The surface this binder covered was a run of strands and loops beside a small helix, rich in charged side chains with aromatic and aliphatic ones among them. It belonged to a CENP-V/GFA domain-containing protein from Actinomycetota. Every structure and binding effect described here was computed, and nothing was measured.

The target sequence: MNNGKTSNQTVNSQVTGSCACGNIRFRIKGELRDVVNCHCDPCRHWTGHFMAGTSTQIENFFFESDSTLTWWNRTEEVKYGFCSNCGSSLFWEDRGRDKTRAITAGALDPPTGLKTVLNIFSNSVSDYHQLDERIDATSDDLPADQKADRSA

The starting design, a 71-residue minibinder: QFLSAEEERALDEQAAEALKRGGEEGEEAFIETVQKLFAAYGFPPYDPNDPESVRRYAERAEFYREVYGLN

Structure prediction before any mutation:
Amino acid sequence: MNNGKTSNQTVNSQVTGSCACGNIRFRIKGELRDVVNCHCDPCRHWTGHFMAGTSTQIENFFFESDSTLTWWNRTEEVKYGFCSNCGSSLFWEDRGRDKTRAITAGALDPPTGLKTVLNIFSNSVSDYHQLDERIDATSDDLPADQKADRSA
Amino acid sequence: QFLSAEEERALDEQAAEALKRGGEEGEEAFIETVQKLFAAYGFPPYDPNDPESVRRYAERAEFYREVYGLN
């Protein structure tokens, strides 16, 4: 996904973020993946719309404060992180994959230097929502995408 | 196995306390503590002969010093 134009300043700088109430604060020193919107059923229900997610390697992620951090283990391998005080949806992890933490892009303090590059699970977008046609979309980008295609 | 939020907080606090203590004992305790955190995410043990391992731990120490206001 090379757009042929880049500014390295935001990518090379430290990005900070928080939940809405500020009880959870964090920073990332290193690369953040450009934003992917996940429209799958769990993410839609958990966020109330879709999960606009970026991702970083765990070694580059640091909590400044996390007293209200709570994990919901949806499966033995997948967990969702949120603030127990304000309810902000913040993190997603799949421990069976790589050493990364996905972060809701809205939790980041601007400027982020990121852009939205992909909608995934696009067949699960709710009927009230029309996607921006300028952003690429796919219905099938996980092993579970084979299942989503079968439902079509 | 996933770390709980409480376990991750405890490891972060222990790592910062190890840096605050300082000296050879503090450095050894820091490495041991961060090694537990990283092992939960599948990283190999600290290896002083591996530049990536050394960088990973040094950067973690720098963040704890900054976040906890340590020297």

The binder's N-terminal loop lay near target K79 and R95, and its first helix near target D66 and L69. Its second helix and the following loop met target I58 and E59, and its third helix ran from there toward target F62 and E64. Each step edited the best design so far and was compared with it.

The first step was F63H, in the binder's third helix, where the phenylalanine had rested against target R27 and F62. It came out ahead in the prediction and was carried forward. The histidine kept the contact with F62, reached target E64 and hydrogen-bonded to the backbone of target F63. A ring that could both pack and hydrogen-bond probably suited this strand. Elsewhere, binder E8 and R9 gained hydrogen bonds, while binder E66 lost its salt bridge to target R27.

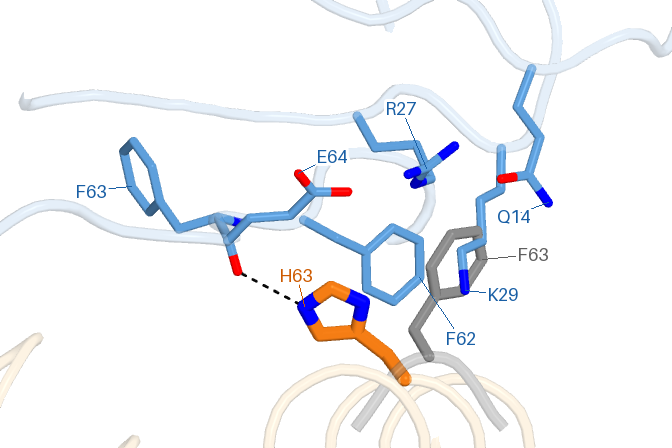
F63H near target R27, F62, F63 and E64, with the old side chain gray, the new one orange and target residues blue. In every panel, a dashed line is a polar contact in that particular model; the text goes by what most predictions agree on, which may be fewer bonds.

Next came F2W, in the N-terminal loop, where the phenylalanine lay against target E77, V78, K79 and R95. The prediction was essentially level, and the edit was not kept. Tryptophan exchanged target V78 for E93 and hydrogen-bonded to the backbone of target E76, apparently an even trade.

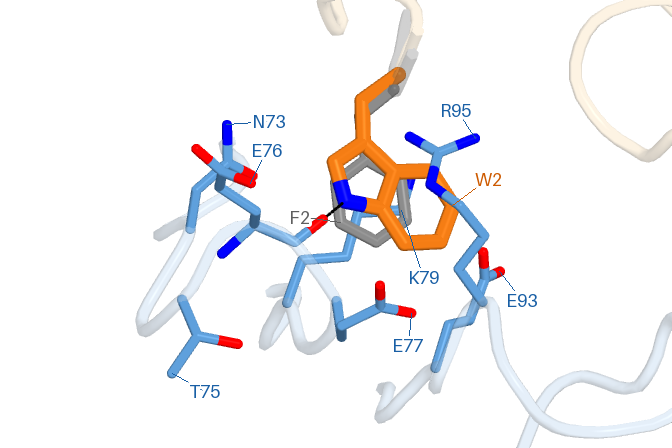
F2W beside target E76, E77, K79, E93 and R95.

E8H replaced a first-helix glutamate that hydrogen-bonded to target W71 and formed a salt bridge with target R101. It scored far below the best design so far, and the binder could not be placed reliably. Histidine lacks the negative charge, which this basic spot may have required.

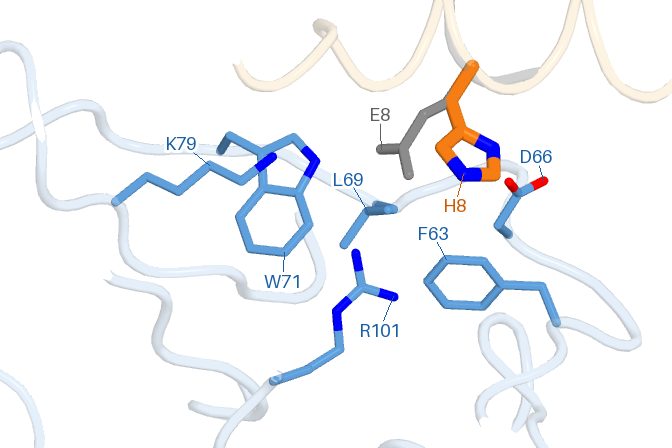
E8H, laid onto the earlier design's pose, near target W71, K79 and R101.

E8N+A40F+V67F changed that same glutamate, a second-helix alanine whose backbone bonded to target R95, and a third-helix valine touching target E64. The calculation strongly disfavored the set, and no convincing complex emerged. Losing the acid was a plausible cause, though either new ring could have contributed.

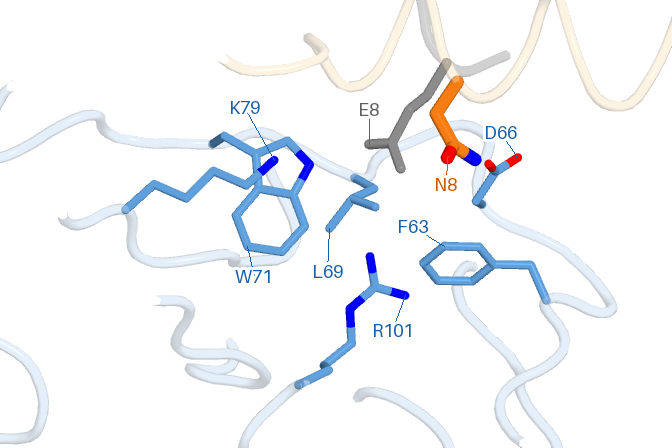
E8N near target W71, K79 and R101.

F43E altered the loop after the second helix, where the phenylalanine leaned on target E59 and K99. The variant was predicted to bind far worse, with its position on the target left uncertain. The edit likely removed useful packing while bringing an acid close to the target's own glutamate.

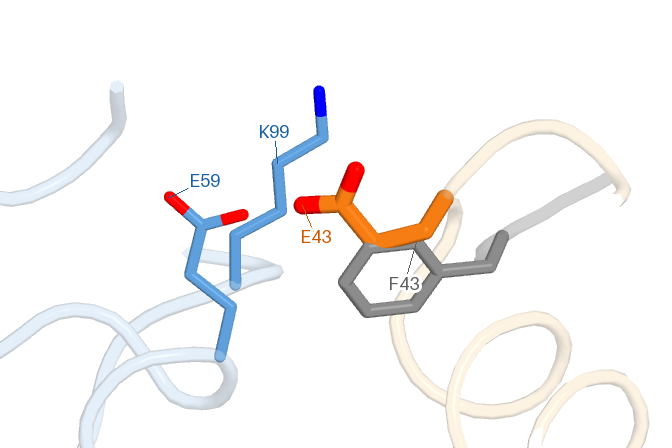
F43E beside target E59 and K99.

F2I returned to the ring lying along target E77, V78, K79 and R95. It came out behind in the prediction. Isoleucine touched target E76, K79 and R95 but left E77 and V78, suggesting that a branched chain covered this surface less well than a flat ring.

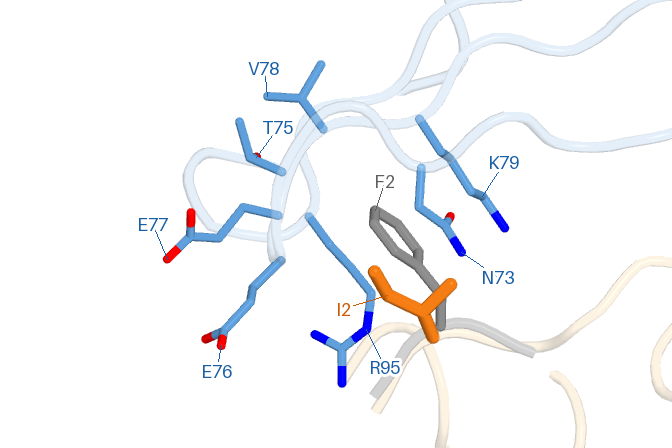
F2I among target E76, E77, V78, K79 and R95.

In R9Q, the outgoing first-helix arginine had hydrogen-bonded to the backbone of target D66, S67 and L69. The calculation disfavored the change. Glutamine only grazed D66 and S67, presumably lacking the reach and the spread of hydrogen-bond donors that let arginine hold this loop.

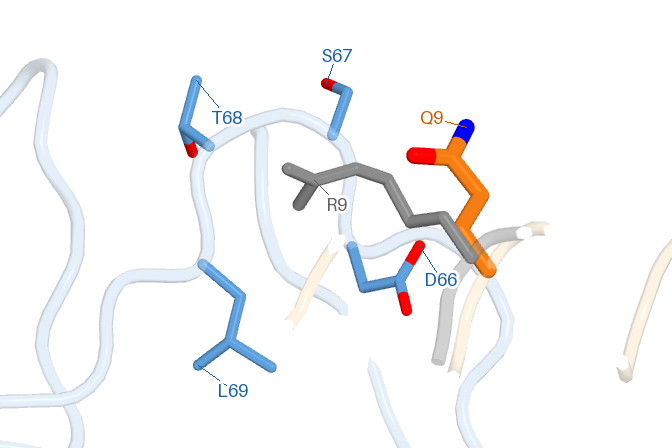
R9Q beside target D66, S67 and L69.

F2Y+R56E+H63D combined the N-terminal ring by target K79 and R95, a third-helix arginine paired with target E59, and the histidine on the target's F62 strand. Together they scored below the best design so far. Tyrosine bonded to the backbone of target E77 and R95, and aspartate paired with target K29, but the new glutamate found no lasting partner. Reversing the charge beside target E59 may have outweighed the gains, although the edits could not be separated.

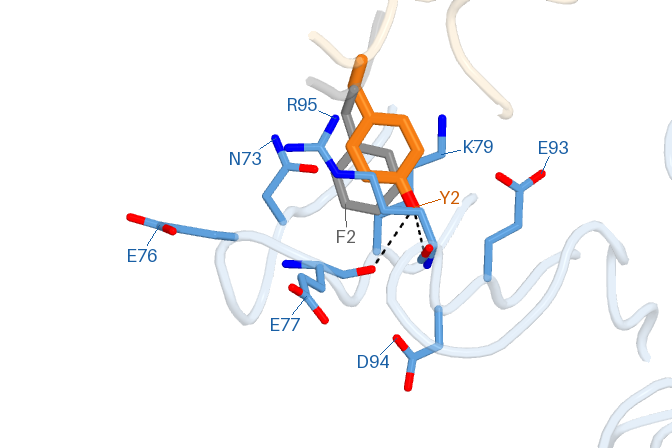
F2Y near target E77, K79 and R95.

R56A changed only the arginine that packed and paired with target E59. It was predicted to bind worse. Alanine scarcely reached the glutamate, and binder E8 and R9 also lost hydrogen bonds. The result supported a role for a long, positive side chain here.

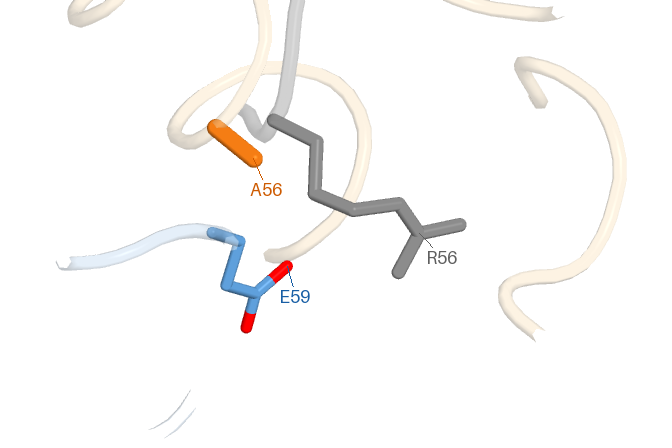
R56A opposite target E59.

F2W+F38L+A40R involved the N-terminal ring, a second-helix phenylalanine against target E59, and the alanine bonded through its backbone to target R95. The combination fell far behind in the prediction and yielded no dependable placement. Since F2W alone had been neutral, suspicion fell on the lost ring at 38 or on an arginine arriving near the target's R95.

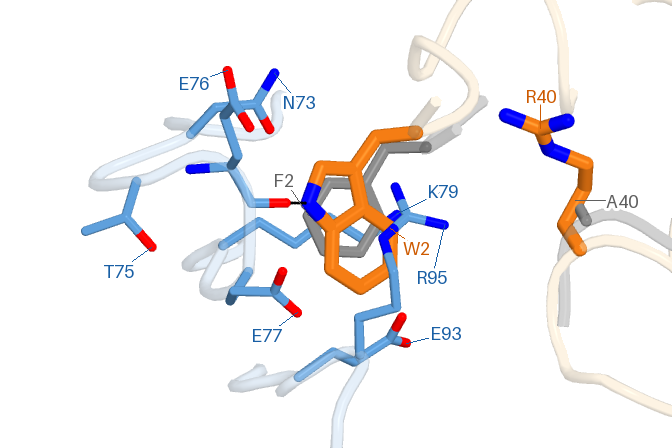
F2W and A40R near target E77, K79, E93 and R95.

R9L+Y41W+F43Y replaced the arginine holding the target's D66 loop, a tyrosine touching target I58 and bonding to R101, and the phenylalanine on target E59 and K99. The set was disfavored by the calculation. Leucine made almost no contact, and tryptophan stayed on I58 without the bond to R101. The new tyrosine kept its packing and bonded to the backbone of target E59, so the polar contacts lost at 9 and 41 seemed the likelier cost.

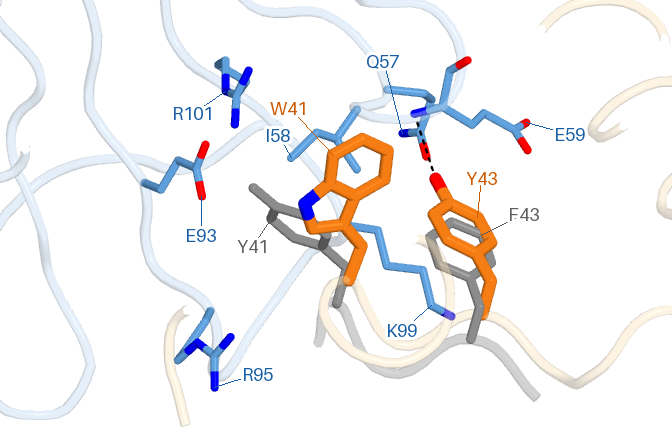
Y41W and F43Y near target I58, E59, K99 and R101.

G42S added a side chain to a loop glycine that only brushed target K99. The prediction hardly moved, and the glycine stayed. Serine merely skimmed target D98 and K99, consistent with a position at the interface's edge.

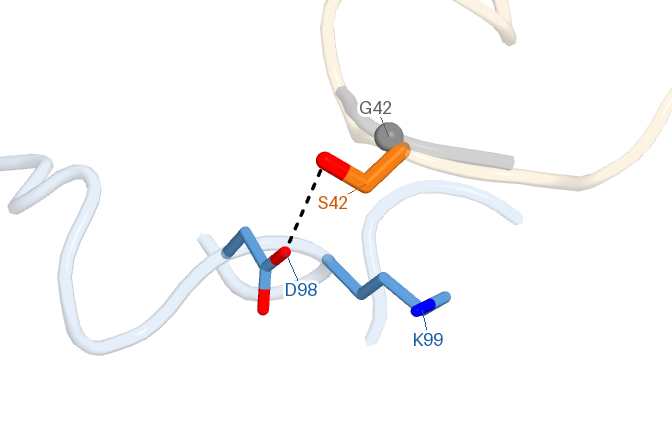
G42S near target D98 and K99.

F43Q put an amide in place of the ring resting on target E59 and K99. It scored below the best design so far. Glutamine hydrogen-bonded to E59 but gave up the packing. Together with the larger loss from F43E, this suggested that the site preferred a ring and tolerated a neutral polar group better than an acid.

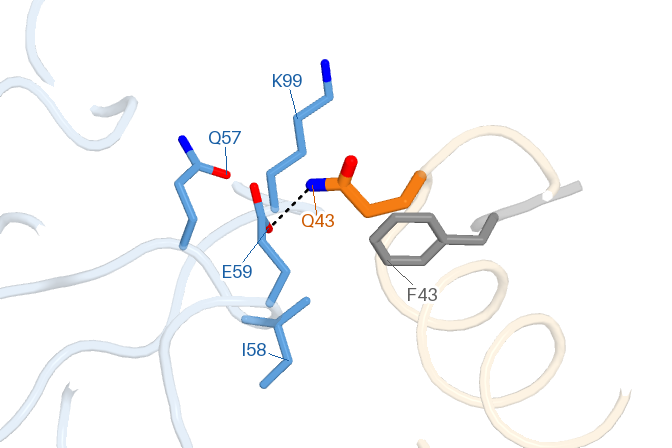
F43Q beside target E59 and K99.

F2W+A40I+V67K revisited the ring by target K79 and R95, the alanine bonded to target R95, and the valine on target E64. This variant came out far ahead in the prediction, and all three edits were carried forward. Tryptophan added contact with target N73 and a bond to the backbone of target E76. Isoleucine preserved the backbone bond, lysine lay against E64, and binder E8 switched its salt bridge from target R101 to K79. A positive charge near E64 may have helped, although no salt bridge appeared there. F2W had been neutral alone, and no single edit could be credited.

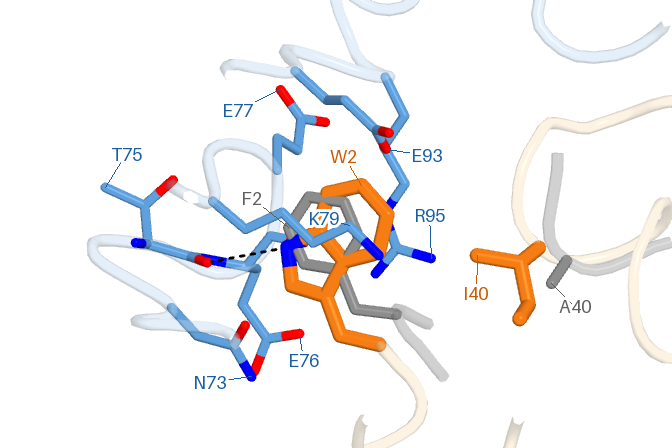
F2W and A40I near target N73, E76, K79 and R95.

E59I changed the binder's own E59, a third-helix residue in only glancing contact with target E59, N60 and F62. It was predicted to bind far worse. Isoleucine settled against F62, while binder R60 lost its bond to the backbone of target I58. Those small shifts did not readily explain so large a loss.

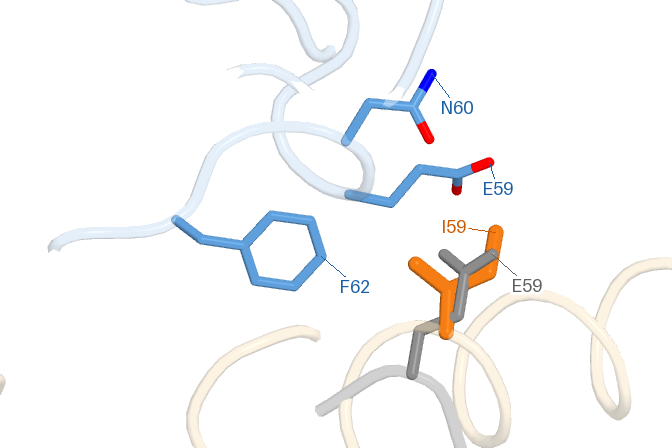
Binder E59I near target E59, N60 and F62.

E24L+E32R+R60Y changed two second-helix glutamates with no stable target contact, and an arginine that packed on target F62 and bonded to the backbone of target I58 and F61. The calculation strongly disfavored it. Tyrosine retained those contacts, and the other two positions stayed clear of the target. Binder F38 left target E59, and binder E66 lost a salt bridge to target K29, but the cause remained unclear.

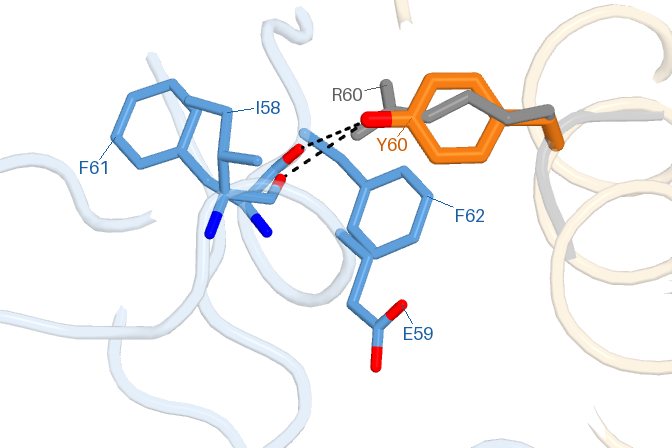
R60Y near target I58, E59, F61 and F62.

E8I replaced the glutamate that now packed and hydrogen-bonded with target W71 and paired with target K79. It scored far below the best design so far, with no trustworthy binding arrangement. Isoleucine could supply neither polar interaction, and every replacement tried here pointed toward a need for the carboxylate.

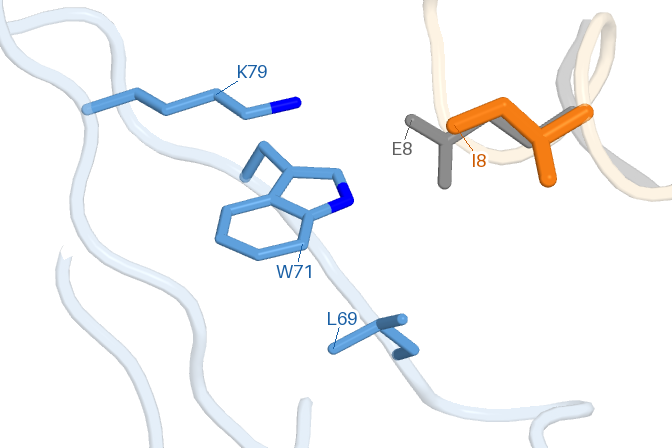
E8I beside target L69, W71 and K79.

K67Q swapped out the lysine lying against target E64. The variant came out far behind in the prediction, even though glutamine hydrogen-bonded to the backbone of E64. That suggested the lysine's charge or length was worth more than the new bond on this acidic stretch.

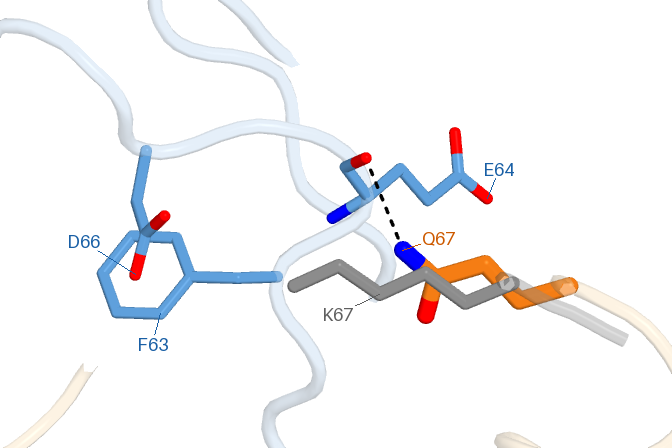
K67Q near target F63, E64 and D66.

E27L+E59I+R60Y altered a second-helix glutamate away from the interface, the glutamate skimming target F62, and the arginine bonded to the backbone of target I58 and F61. It was predicted to bind far worse. Leucine stayed clear of the target, isoleucine and tyrosine both touched F62, and the bond to F61 disappeared. E59I had caused a large drop by itself and may have accounted for this one.

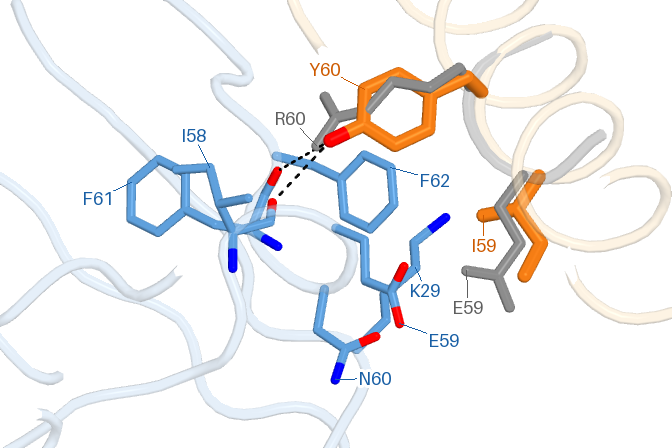
R60Y and E59I near target I58, E59, F61 and F62.

The overall best design carried F2W+A40I+F63H+V67K. It scored far above the start, and its interface was predicted with confidence.

Its sequence: QWLSAEEERALDEQAAEALKRGGEEGEEAFIETVQKLFAIYGFPPYDPNDPESVRRYAERAEHYREKYGLN

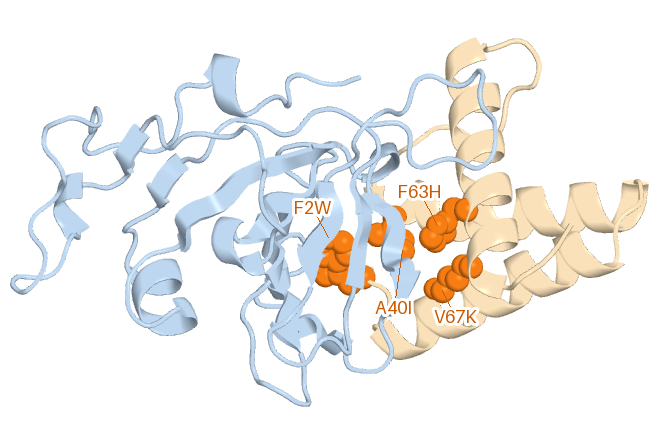
The final complex, with the target pale blue, the binder pale orange and side chains that differ from the start as orange spheres.

For this target, the predictions favored an aromatic ring at binder position 2 against target K79 and R95, glutamate at 8 facing target W71 and K79, and arginine at 9 holding the backbone of the target's D66 loop. Around target E59, they favored a ring at binder 43 and arginine at 56. Along the target's F62 to E64 strand, they favored histidine at binder 63 and lysine at 67. Binder F38, Y41 and R60 also lined the interface, though they were changed only in combinations, and I40 was never tested alone.

The predictions argued against removing the acid at binder 8, putting small or acidic side chains opposite target E59, and replacing binder E59 with isoleucine. A new hydrogen bond did not make up for a lost ring at 43 or a lost lysine at 67.